Tuning a nanobody against a pyrimidine/purine nucleoside phosphorylase

The target is pyrimidine/purine nucleoside phosphorylase from unclassified Nitrosomonadales, possibly just one domain of it: MSDRFDNVSVGKKANVFFDGKCVSHSVFFPDGTRKTVGVIMPGSQLTFNVGAPELMEITGGTCEVKIAGEPVFKIYAAGTSFKVAENSSFEIHAKDEVNYVCSFG

The starting nanobody, numbered sequentially rather than by an antibody scheme: EVQLQESGGGLVQAGGSLRLSCAASGSSSIFVVMGWYRQAPGKQREVVAVIFDDRIANYVDSVKGRFTISRDNAKNTVYLQMNSLKPEDTAVYYCNVKDWDPENPDEWGKGTLVTVSS

Co-folded model of the target and the binder:
Amino acid sequence: MSDRFDNVSVGKKANVFFDGKCVSHSVFFPDGTRKTVGVIMPGSQLTFNVGAPELMEITGGTCEVKIAGEPVFKIYAAGTSFKVAENSSFEIHAKDEVNYVCSFG
Amino acid sequence: EVQLQESGGGLVQAGGSLRLSCAASGSSSIFVVMGWYRQAPGKQREVVAVIFDDRIANYVDSVKGRFTISRDNAKNTVYLQMNSLKPEDTAVYYCNVKDWDPENPDEWGKGTLVTVSS
């Protein structure tokens, strides 16, 4: 439940998606694991197509998420998470800014 | 598109040595992390060793002192020197490469079988 990652390598160049509505930095742990730490800007309604399986952990704010194949949007607040299967998608709605950590694989 | 070609697996007696190699083609970029993973029958794939582009390396405890990972950035190739092999090291060994861009998929090799007989 730490608010920080220790002993990681951080990519200096940001990953920018959806014309700046979603911005993240990649981090690498000593074991070679890559995660991203990011923000989705207020007022965003974004659809992400997923290659490898993802775990999305919400670390700040509240969003509504609809995962492909599920019938409805669900609410995810800080301290909650959702998983997305490989080769799937999800739609995320952020009224206010949303902070997250994404894990892959 | 990146393609990974593993080689160097085989059958070896306990206490013996093998050297695995994995060449990445189809990219001129230096990967941030190159690594070796293994999967024994009925088990999940586990990390064995990883090496960063600045050549800092990390190992799972069970192979420390026996295995050495290295990389040749000019050849986009990662190596695993495996010494003092034990039957417990028997597995399919996979190489993997990762880049900074999370939209570039992680690339995996097809695997090379290492069998360590007692």

All structures and binding effects here are computed predictions, and none has been measured.

What does P102T do? In the nanobody's CDR3 loop, P102 rests against the target's N15, T36 and F104.

Result: The replacement is predicted to be damaging, and no reliable binding pose emerges. Proline restricts the backbone as well as supplying a compact nonpolar surface, so threonine may loosen the loop.

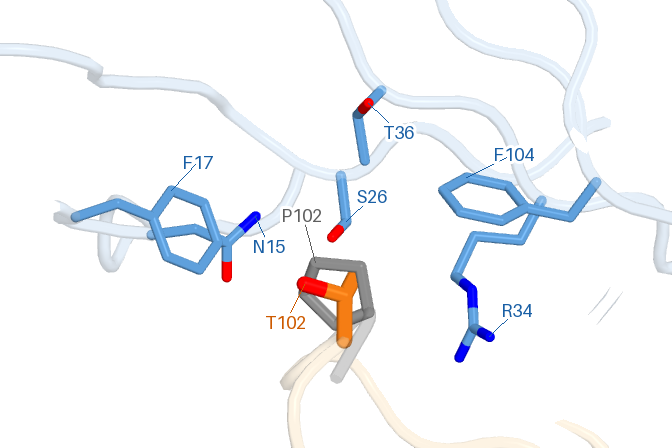
P102T near target N15, T36 and F104, with the old side chain gray, the new one orange and target residues blue. Here and below, any dashes link polar atoms that lie close in one sampled model; the discussion ignores those that don't recur across predictions.

How does D99I fare? D99, also in CDR3, makes a backbone hydrogen bond to the target's R34.

Result: A large predicted loss, with no dependable pose. A backbone bond alone doesn't explain this. Aspartate may suit the loop's shape, or the nearby positive charge, better than a branched, greasy isoleucine.

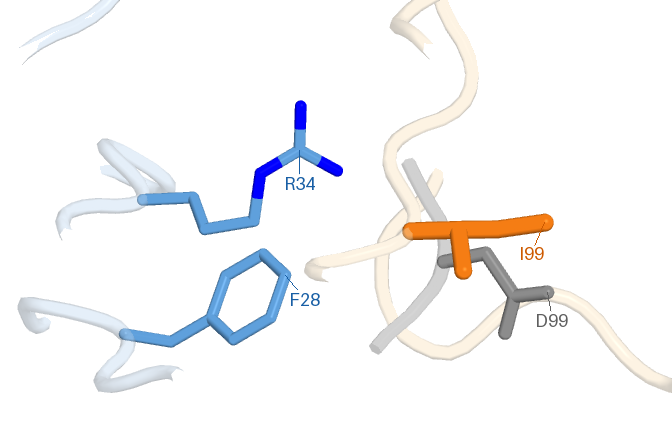
D99I laid onto the earlier design's pose, with target F28 and R34.

What about reversing a charge with E103R? E103 in CDR3 lies against the target's F17.

Result: E103R is predicted to stabilize the complex and joins the parent sequence. Arginine keeps the F17 contact and adds a hydrogen bond to the backbone of target V16. Its long side chain can lie along an aromatic ring while offering hydrogen bond donors, a likely source of the gain.

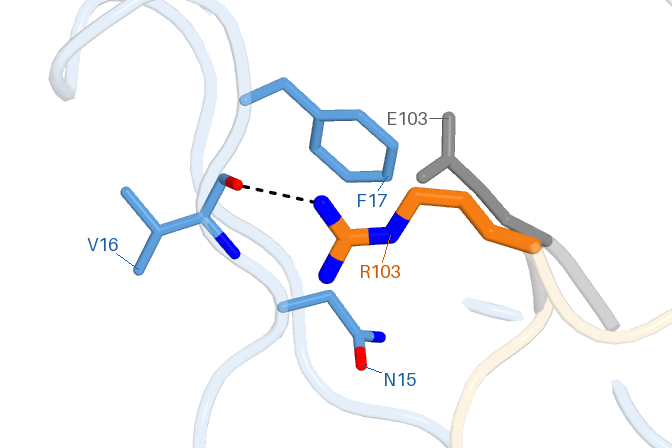
E103R with target N15, V16 and F17.

Does D54N make a difference? The nanobody's D54 is in CDR2 and has no lasting contact with the target.

Result: It comes out ahead in the prediction and is carried forward. N54 makes no steady contact either, so the interface offers no direct explanation. Removing a negative charge may act indirectly.

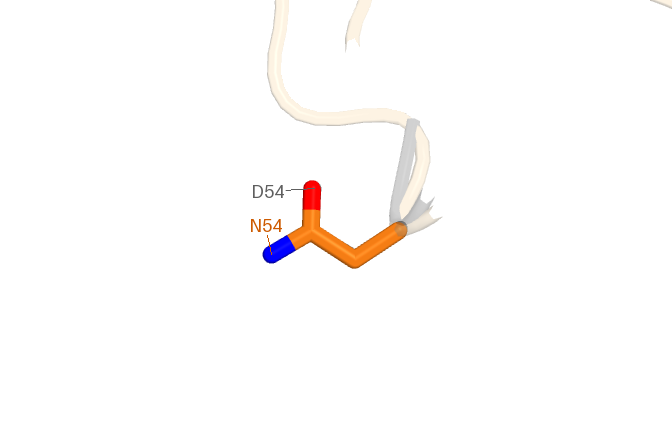
D54N, with no target residue close enough to draw.

What happens with P102K+R103F? In the parent sequence, P102 meets target N15, T36 and F104, while R103 engages target V16 and F17.

Result: The pair is predicted to destabilize the complex severely, leaving no trustworthy pose. Lysine lacks proline's rigidity, and phenylalanine cannot donate a side-chain hydrogen bond, but this trial cannot separate the two effects.

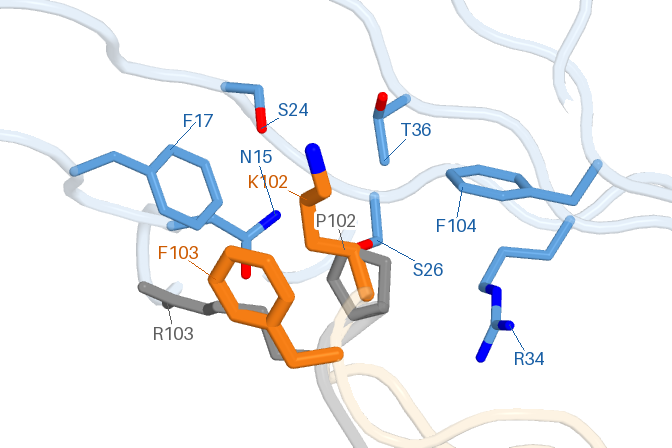
P102K+R103F with target residues including N15, F17, T36 and F104.

How does the complex respond to F52R? F52 in CDR2 sits against the target's F28 and P30.

Result: It falls far behind in the prediction, and the pose becomes uncertain. Those two target rings form a nonpolar surface, which probably suits another ring better than a flexible, charged arginine.

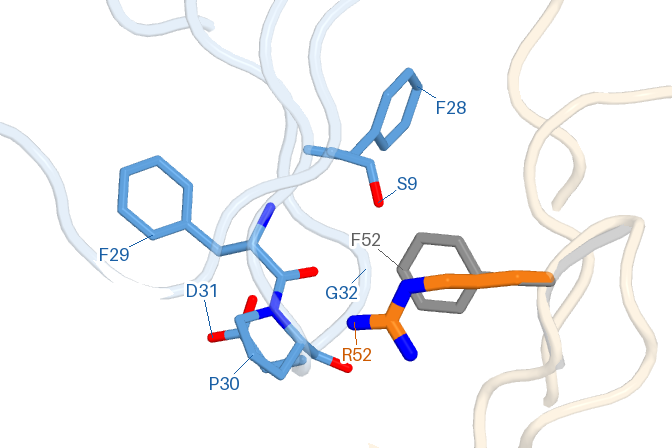
F52R laid onto the earlier design's pose, with target residues including F28 and P30.

What does one extra methylene do in N58Q? N58 in CDR2 touches the target's P30 and hydrogen bonds to its backbone.

Result: The predicted loss is large. Q58 only grazes target P30 and D31, and the hydrogen bond is gone. Contact with target G32 also passes from the nanobody's V50 to its F52. The amide group is the same, so reach seems to matter: asparagine apparently places it at just the distance needed.

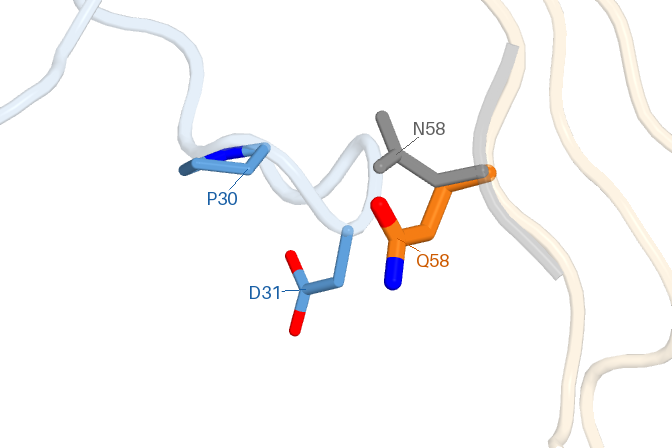
N58Q with target P30 and D31.

What comes of P102H+D106Q? P102 covers target N15, T36 and F104, and D106 in CDR3 forms a salt bridge with target R34.

Result: Together they are predicted to be very damaging. H102 keeps proline's partners and also reaches target F17 and R34, and the nanobody's K98 now touches R34 too. Q106, however, loses steady contact. The missing salt bridge is a plausible cause, though histidine may share the blame. A wider set of contacts need not mean a better design.

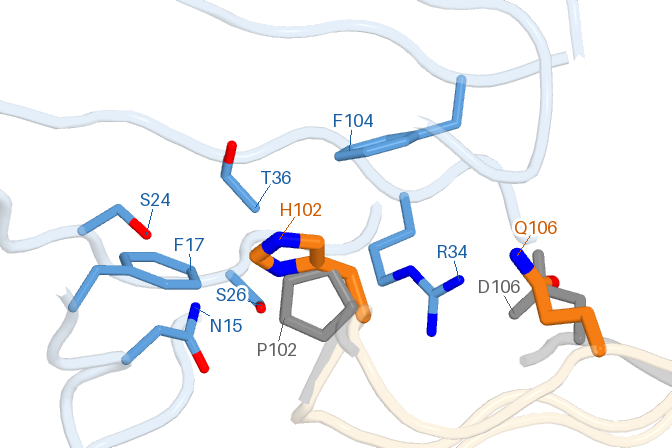
P102H+D106Q with target residues including N15, F17, R34, T36 and F104.

Where does F52M+R103W lead? F52 leans on target F28 and P30, and R103 lies on target F17 while bonding to the V16 backbone.

Result: Far behind the parent sequence in the prediction, without a credible pose. Methionine is nonpolar but lacks a flat ring, and tryptophan is bulkier and stiffer than arginine. Either could be responsible.

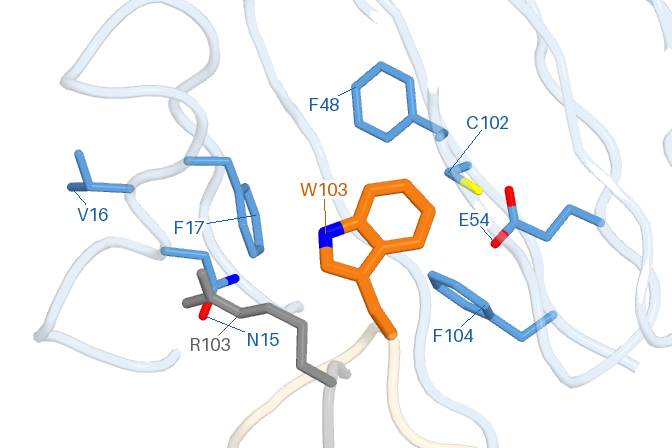
R103W with target residues including N15, V16 and F17.

Does R55G change anything? R55 in CDR2 makes no consistent target contact.

Result: It is predicted to be tolerated, with essentially no change, and is not adopted. Glycine makes no steady contact either, which suggests this side chain contributes little.

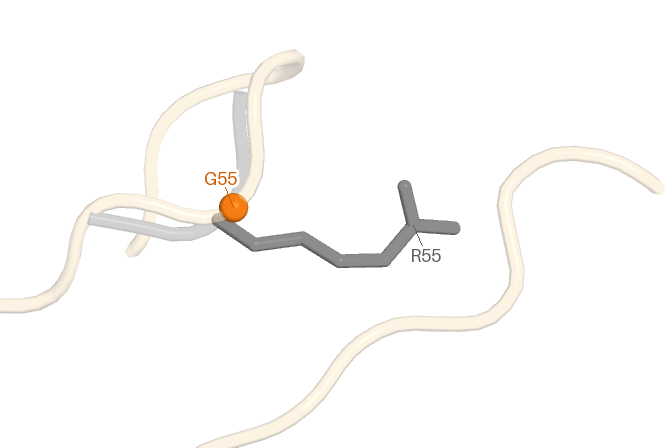
R55G, with no target residue near enough to show.

What is the effect of S29T+V32A in CDR1? The nanobody's S29 has no steady partner on the target, while its V32 touches target F28.

Result: The pair is predicted to be advantageous, and both enter the parent sequence. T29 still has no steady partner, A32 still touches F28, and the nanobody's W100 stops packing against target S26. These contacts don't explain the gain. A smaller side chain may settle more easily beside F28, but neither replacement is tested alone.

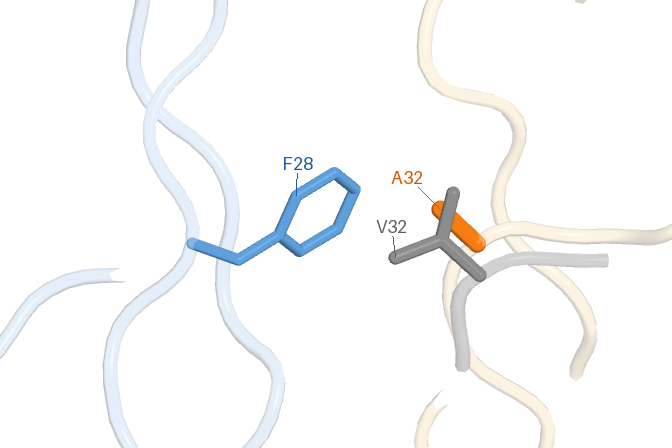
V32A with target F28.

What about S28T? The nanobody's S28, in CDR1, does not steadily touch the target.

Result: The prediction is about level, so serine stays. Threonine finds no regular partner either, and its extra methyl group seems to matter little.

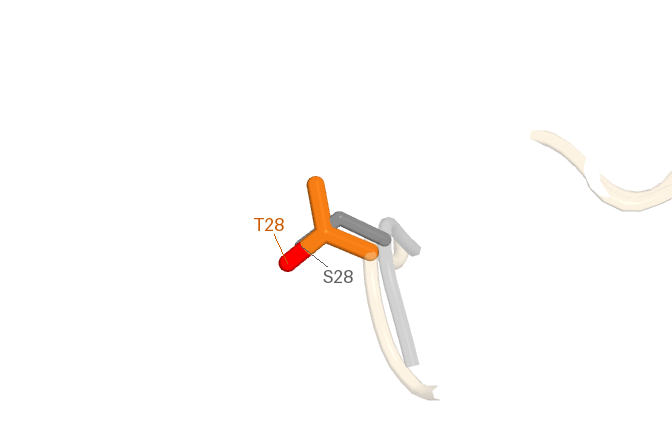
S28T, with no target residue close enough to draw.

How does K98Q+P102N turn out? K98 in CDR3 lies against target F28, and P102 against target N15, T36 and F104.

Result: A heavy predicted loss, with no reliable pose. Glutamine removes the charge and some of the hydrocarbon length beside F28, while asparagine frees the backbone that proline held. Their separate shares are unknown.

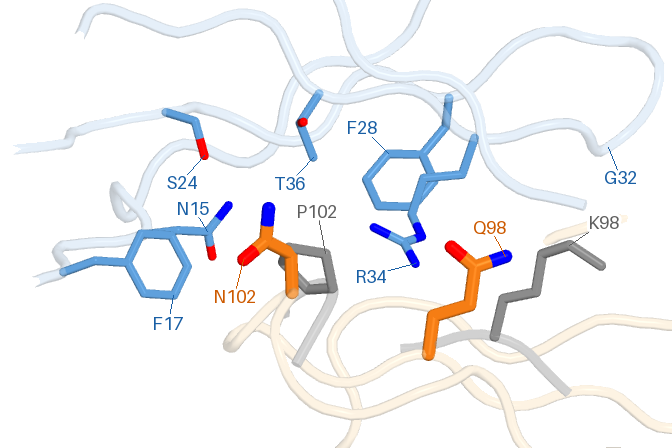
K98Q+P102N with target residues including N15, F28 and T36.

Does N104I have an effect? The nanobody's N104 is in CDR3 but has no persistent target contact.

Result: It is predicted to be neutral and is not kept. Isoleucine forms no lasting contact, so its nonpolar surface presumably has nothing on the target to cover.

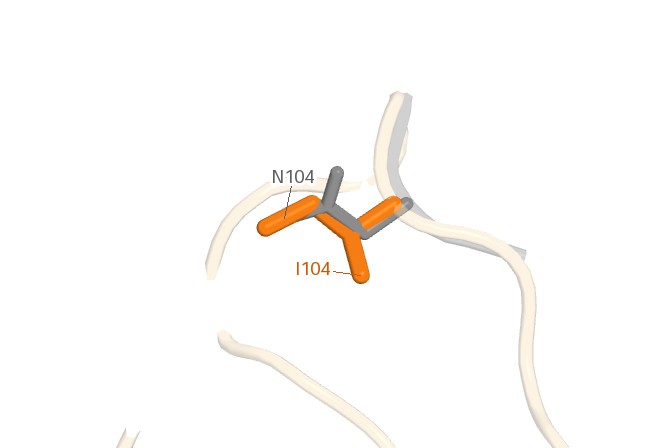
N104I, with no target residue near enough to show.

What does shortening a side chain with R103S do? R103 rests on target F17 and hydrogen bonds to the backbone of target V16.

Result: Serine comes out behind in the prediction. It hardly brushes F17 and loses the V16 bond, though the nanobody's F52 picks up a contact with target S9. Serine is probably too short to do either of arginine's jobs.

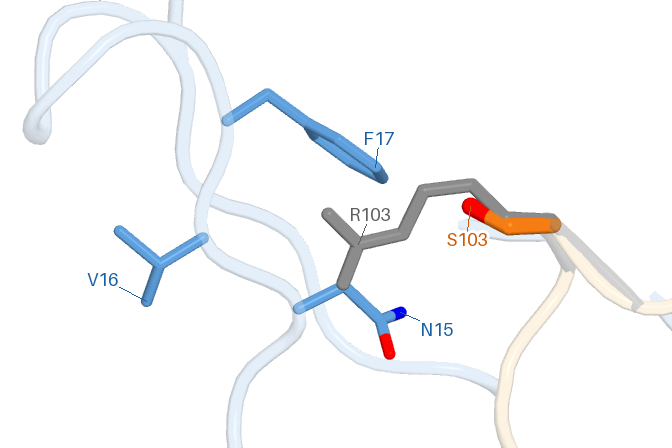
R103S with target N15, V16 and F17.

How does P102W fare? P102 occupies the patch formed by target N15, T36 and F104.

Result: Tryptophan is predicted to destabilize the complex greatly, and no convincing pose remains. Bulk may contribute, but the much smaller threonine also loses here, so proline's particular shape and rigidity are the likelier common thread.

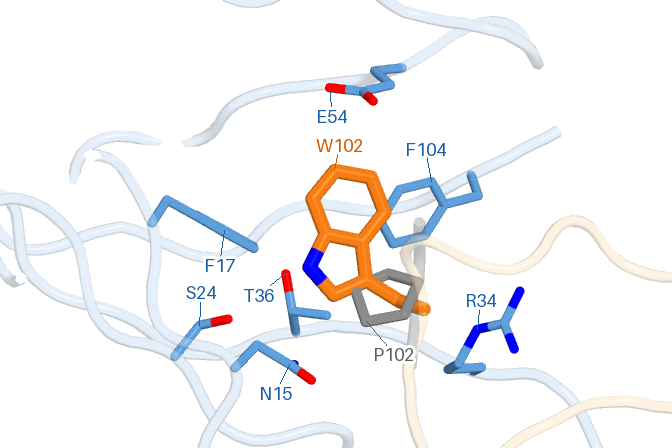
P102W with target residues including N15, T36 and F104.

What happens when S28T+R55G are combined? Neither nanobody residue, in CDR1 and CDR2 respectively, has a steady target contact.

Result: The combination is predicted to be tolerated but brings no clear gain, and the parent sequence stands. Neither new residue settles against the target, matching their behavior alone.

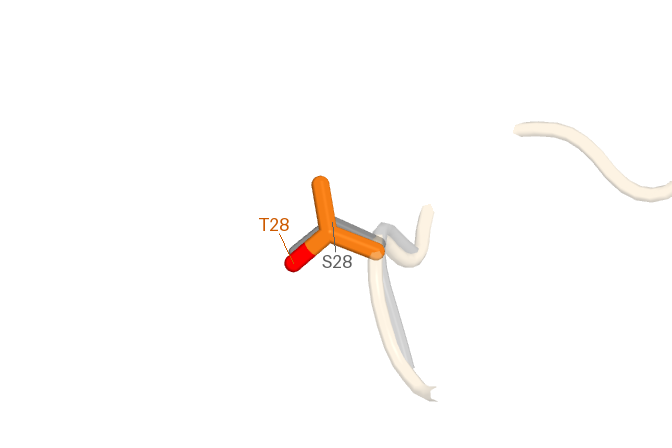
S28T, with no target residue close enough to draw.

The best design carries S29T+V32A+D54N+E103R. It comes out far ahead of the start in the prediction, although confidence in its modelled interface is only moderate.

Its sequence is: EVQLQESGGGLVQAGGSLRLSCAASGSSTIFAVMGWYRQAPGKQREVVAVIFDNRIANYVDSVKGRFTISRDNAKNTVYLQMNSLKPEDTAVYYCNVKDWDPRNPDEWGKGTLVTVSS

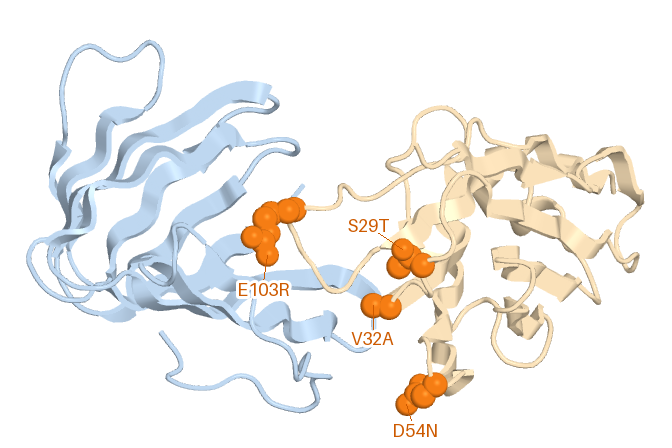
The whole final complex, with the target pale blue, the nanobody pale orange and side chains that differ from the start as orange spheres.

For this target, the predictions favor a binder that surrounds target F28, here with A32, V33, F52, K98 and W100. An aromatic ring is preferred at nanobody position 52, and alanine suffices at 32, at least alongside T29. Next door, V50 covers target D31 and G32, and the short amide of N58 reaches the backbone of target P30.

In CDR3, the predictions favor keeping D99 and D106 by target R34, though the salt bridge from D106 is never tested alone. W100, never replaced, spans target S9, V10 and G11 and makes a backbone hydrogen bond to target S26. Position 102 suits a compact, rigid proline against target N15, T36 and F104. Position 103 suits a long hydrogen bond donor, arginine, that reaches both target F17 and the V16 backbone.

The predictions argue against replacing P102, lengthening N58, putting arginine at 52 or isoleucine at 99, and trimming R103 to serine. Away from the contacts, they favor asparagine over aspartate at nanobody position 54 and are indifferent to the replacements tried at its positions 28, 55 and 104.